Engineer: The target is acylphosphatase from Limosilactobacillus: MVNVQLTITGHVQGVGFRWGTLKLAQELGITGFVRNQADGTVYVEAQGSDKVVAAFIRRLAAGPTPYAIVDRIRQTAAPLADYDDRFTVRP

The starting nanobody, numbered sequentially along its chain, is: QVQLVESGGALVQPGGSLRLSCAASGFTGSIGVMRWYRQAPGKEREWVAYIVAIIDYTSYEDSVKGRFTISRDDARNTVYLQMNSLKPEDTAVYYCAKNVIVSRYSSYRSWGQGTQVTVSS

Analyst: The structures and shifts in binding that follow are all predictions, not measurements.

Engineer: What does V100A/R109K, in the nanobody's CDR3, do?

Analyst: Predicted binding is weaker, so the starting design remains the reference. There, V100 only grazes target Q26, while R109 hydrogen-bonds to the backbone of target D84 and D85, despite the target's positive R86 nearby. Lysine may not reproduce those bonds, but the variant has no reliable pose, and neither change can be singled out.

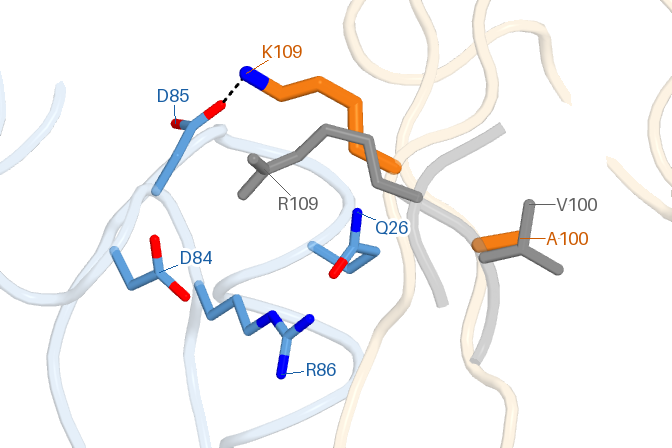
V100A/R109K beside target Q26, D84, D85 and R86, with old side chains gray, new ones orange and target residues blue. The close-ups each come from a single predicted structure, whose polar contacts are dashed; the text follows the consensus of the predictions, so the two can differ.

Engineer: And Y105W/R109Y, in the same loop?

Analyst: This pair weakens predicted binding too. In the reference, Y105 rests against target V89 and P91. Tryptophan needs more room there, and tyrosine at 109 lacks arginine's array of hydrogen-bond donors. Either could matter, but the variant cannot be placed with confidence.

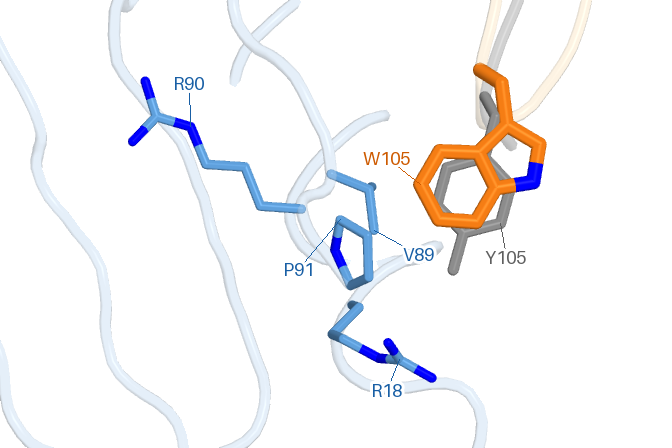
Y105W with target R18, V89, R90 and P91.

Engineer: What about I54L in CDR2?

Analyst: Predicted binding is stronger, and this becomes the reference. Isoleucine lies against target E27, whereas leucine meets target L28 and R59, both in helices. Moving the branch farther from the backbone seems to fit an equally hydrophobic side chain better between them.

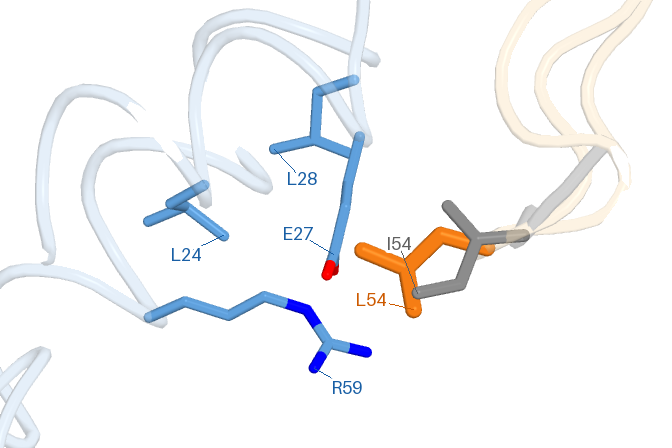
I54L among target L24, E27, L28 and R59.

Engineer: How does R109Y fare alone?

Analyst: It gives weaker predicted binding. In this reference R109 only brushes target D85, and the tyrosine variant has no dependable pose, so the contacts explain little. Losing a positive charge near that aspartate is one possible cost.

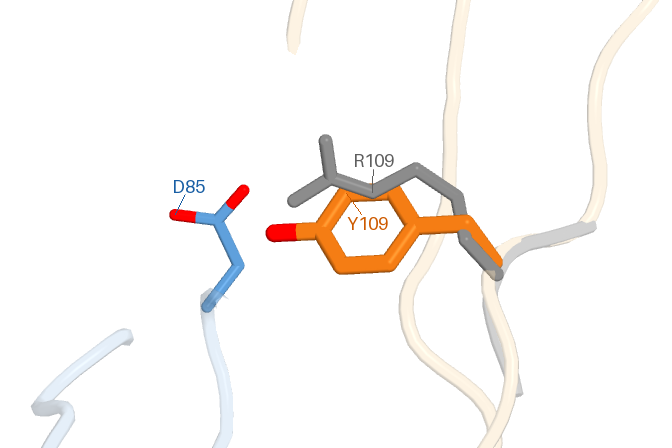
R109Y next to target D85.

Engineer: What happens with L54Q?

Analyst: Binding is predicted to be much weaker. Glutamine puts a polar amide where leucine sits against target L28 and R59. Its own contacts are uncertain, but the result suggests that this spot prefers a hydrocarbon side chain.

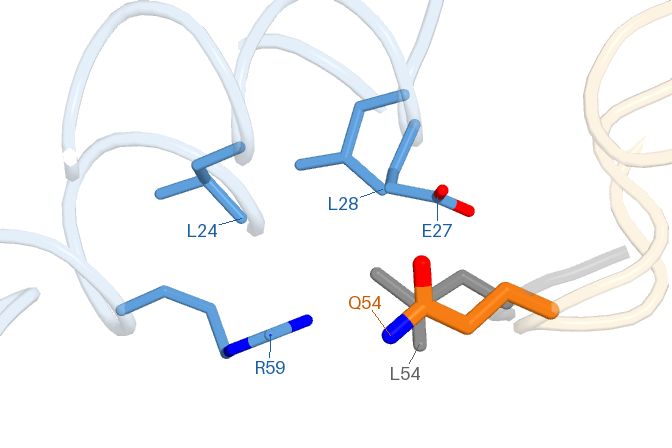
L54Q with target L24, E27, L28 and R59.

Engineer: And I101N in CDR3?

Analyst: Predicted binding weakens. I101 covers W19, L22 and Q26 on a target helix, a largely nonpolar patch. The smaller, polar asparagine is probably a poor partner for it, though there is no trustworthy pose to confirm that.

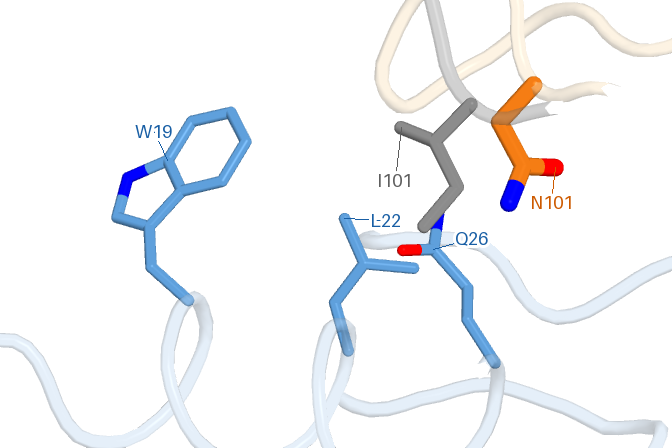
I101N beside target W19, L22 and Q26.

Engineer: What does R35H do in CDR1?

Analyst: Predicted binding is about the same, and the reference keeps arginine. R35 makes only glancing contact with target G29 and D85, and histidine has no consistent partner. Binder R104 also loses its contact with target V89. Apparently these contacts contribute little here.

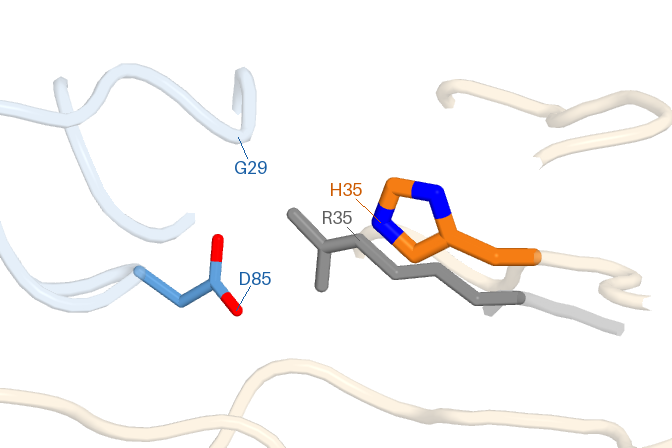
R35H near target G29 and D85.

Engineer: How about V100H?

Analyst: The variant is predicted to bind more weakly. Valine and histidine both just skim target Q26, so the contacts don't account for the difference. An effect on the shape of CDR3 is possible.

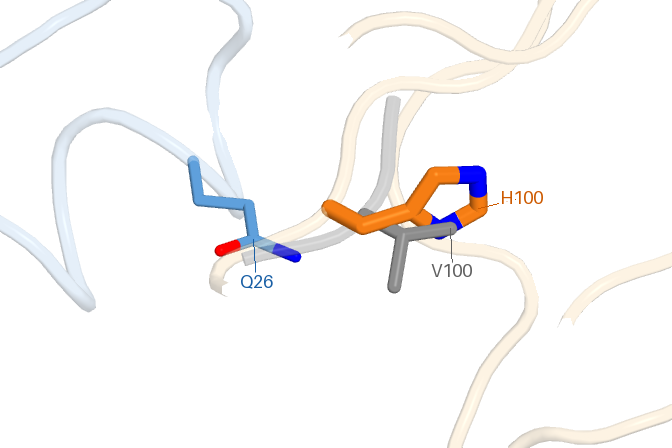
V100H next to target Q26.

Engineer: What comes of S107T/Y108A in CDR3?

Analyst: Predicted binding is much stronger, and both changes join I54L in the reference. S107 hardly reaches target R86. T107 nestles against target L22 and Q26, hydrogen-bonds through its backbone to target R86, and bonds to the backbone of target F87 with both its backbone and its hydroxyl. Y108 has no lasting contact, and A108 only grazes target R86.

Nearby, binder Y105 gains a backbone bond with target V89, S106 bonds to target R86, and R109 settles against target D85. Binder R104 is no longer close to the like-charged target R18, while Y57 loses packing with target S49 and N99 its bond to target D85. CDR3 appears to pair with the target's strand, but either change, or both, could bring that about.

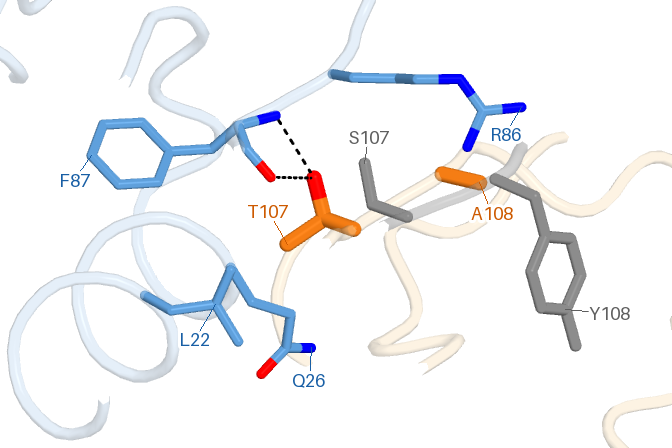
S107T/Y108A with target L22, Q26, R86 and F87, the earlier binder superimposed on the variant's pose.

Engineer: And T107L?

Analyst: That makes predicted binding much weaker. Leucine keeps the bonds made by the residue's backbone and touches target F87 as well as L22 and Q26, but it has no hydroxyl for the F87 backbone. Elsewhere, binder N99 regains its bond to target D85, and Y50 loses one to target S49. Extra packing seems a poor substitute for a small polar group beside the strand.

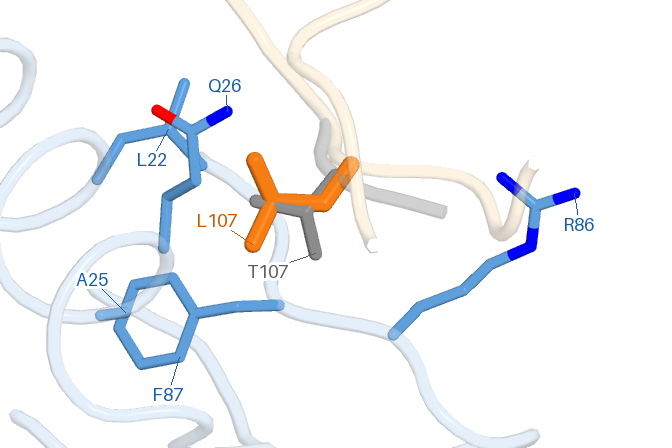
T107L among target L22, A25, Q26, R86 and F87.

Engineer: What about V33A in CDR1?

Analyst: It strengthens predicted binding and is carried into the reference. Valine lies against target L28 and G29. Alanine keeps the L28 contact and adds a backbone-to-backbone hydrogen bond with target E27, which binder S30 now bonds to as well. Binder Y50 trades its bond to target S49 for one to the L28 backbone and meets target V52, while binder I55 leaves L28. The nanobody seems to settle differently around the helix end.

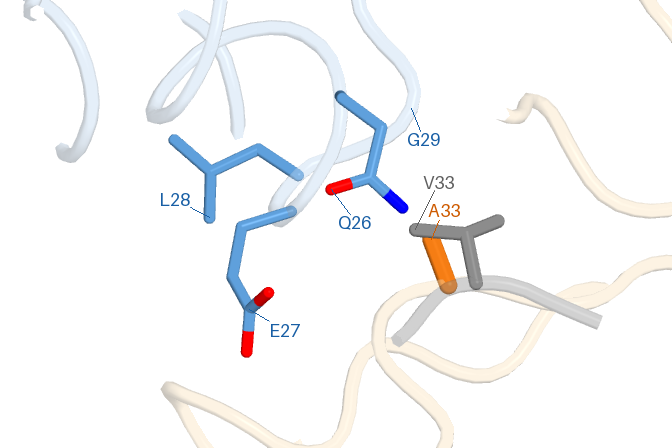
V33A beside target Q26, E27, L28 and G29.

Engineer: How does G32R/S106M, spanning CDR1 and CDR3, turn out?

Analyst: Predicted binding is far weaker. Arginine leans on target E27, which glycine scarcely touches, and methionine replaces serine's hydrogen bond to target R86 with packing against R86 and T88. The bonds from binder S30 to target E27 and from binder T107 to target R86 also disappear. Trading hydrogen bonds for bulk may be the cost, but the two changes can't be separated.

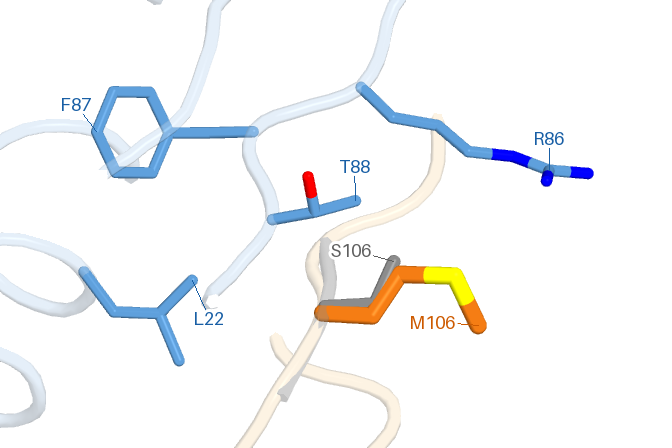
S106M with target L22, R86, F87 and T88.

Engineer: What does A33F do?

Analyst: It leaves predicted binding essentially unchanged, so alanine stays. Phenylalanine contacts target L28 and G29 but lacks the backbone bond to E27. Binder R35 swaps its bond to target G29 for a salt bridge with D85, and binder Y50 loses target L28 and V52. The gains may offset the losses. Since a large ring does as well as alanine, size alone can't explain alanine's advantage over valine.

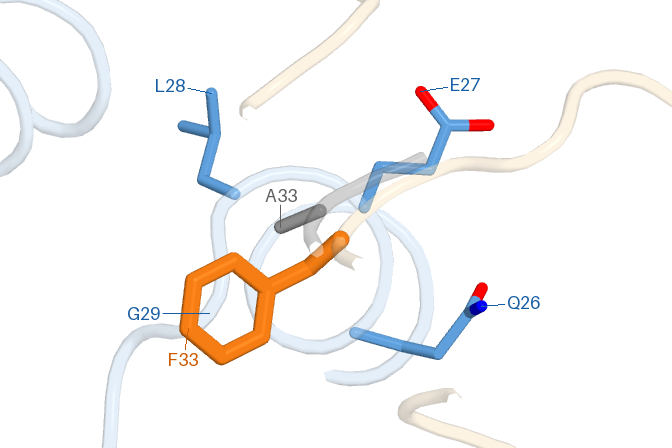
A33F beside target Q26, E27, L28 and G29.

Engineer: And Y105G?

Analyst: Much weaker binding is predicted. Glycine retains the backbone bond with target V89 but has no ring to lay against it. Binder R104 also loses its contact with target W19, S106 its bond to target R86, and T107 its packing with target L22. The tyrosine probably helps seat the whole loop, which flexible glycine would loosen.

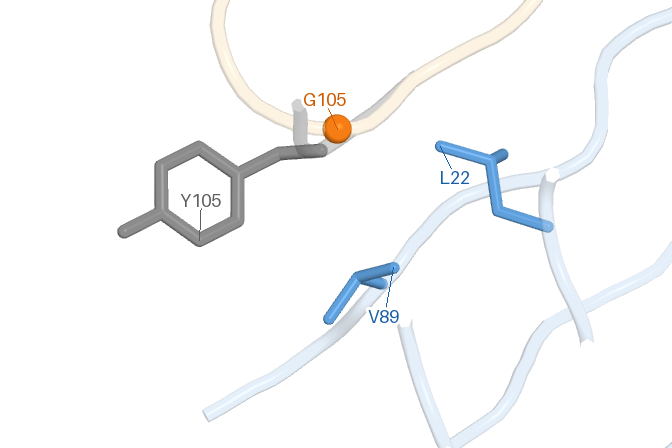
Y105G with target L22 and V89.

Engineer: How does T107Q compare?

Analyst: Predicted binding is weaker. Glutamine hydrogen-bonds to the backbone of target L22 and F87 and lies against both, along with Q26. However, the bonds from threonine's own backbone to target R86 and F87 are gone. Binder S30 and S106 lose their bonds too, although N99 recovers one to target D85. The longer side chain may disturb the strand pairing even while finding partners of its own.

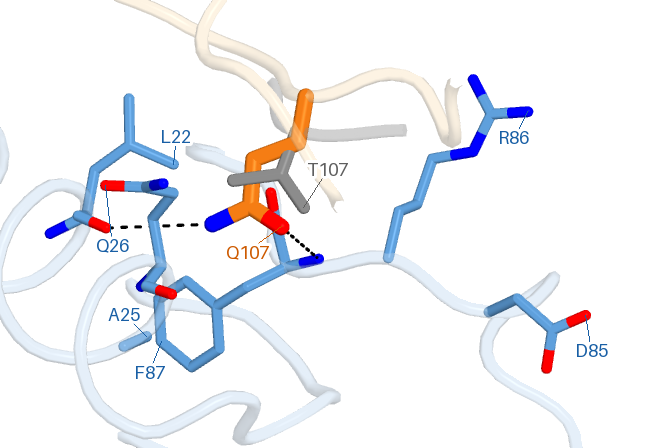
T107Q among target L22, A25, Q26, D85, R86 and F87.

Engineer: What about the combination V100H/T107Q?

Analyst: Together they make predicted binding far weaker. In the reference, V100 is at the fringe of target Q26, while T107 engages both helix and strand. The variant has no reliable pose to compare, but each change is unfavorable separately, so their costs plausibly accumulate.

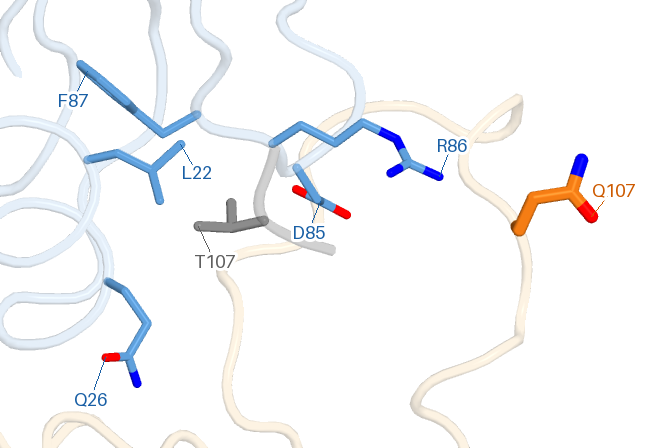
T107Q with target L22, Q26, D85, R86 and F87, the variant superimposed on the reference's pose.

Engineer: And A33G?

Analyst: Predicted binding becomes much weaker. Glycine preserves the backbone bond with target E27 but gives up alanine's contact with L28. Binder I55 picks up target L28, yet S30 loses target E27 and Y50 loses target V52. Position 33 seems to need at least a methyl group, whether for packing or for steadying CDR1.

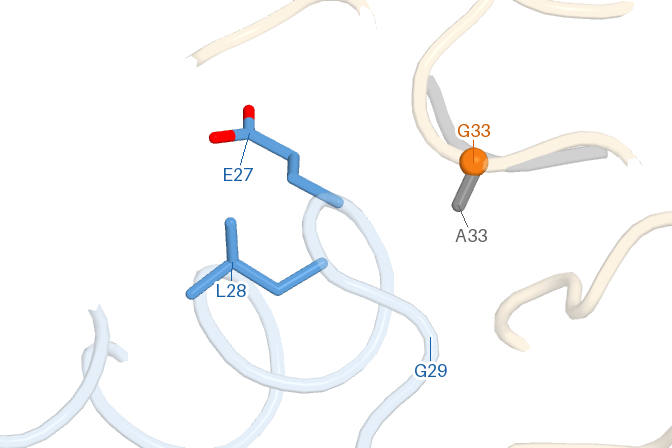
A33G beside target E27, L28 and G29.

Engineer: Which design comes out best overall?

Analyst: The nanobody carrying V33A/I54L/S107T/Y108A has much stronger predicted binding than the start, with a confidently modelled interface. Its sequence is: QVQLVESGGALVQPGGSLRLSCAASGFTGSIGAMRWYRQAPGKEREWVAYIVALIDYTSYEDSVKGRFTISRDDARNTVYLQMNSLKPEDTAVYYCAKNVIVSRYSTARSWGQGTQVTVSS

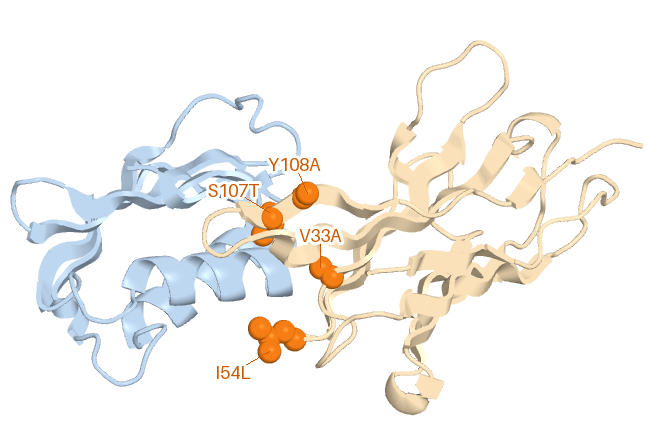
The whole final complex, with the target pale blue, the binder pale orange and side chains that differ from the start as orange spheres.

Engineer: So what does this target want from a binder?

Analyst: The predictions favor a CDR3 that hydrogen-bonds along the target strand from R86 to V89 while covering the helix face at W19, L22 and Q26. On the binder, that means compact, hydroxyl-bearing threonine at 107, accompanied by alanine at 108, with tyrosine at 105 and hydrophobic isoleucine at 101. They also favor keeping valine at 100, serine at 106 and arginine at 109, which forms a salt bridge with target D85 in the final design.

Around target E27 and L28, they favor leucine at binder position 54 and alanine at 33, where phenylalanine does about as well. They argue against polar amides at 54 and 101, glycine at 33 and 105, histidine at 100, tyrosine at 109, and longer side chains at 107 that add packing at the expense of threonine's hydrogen bonds to the strand.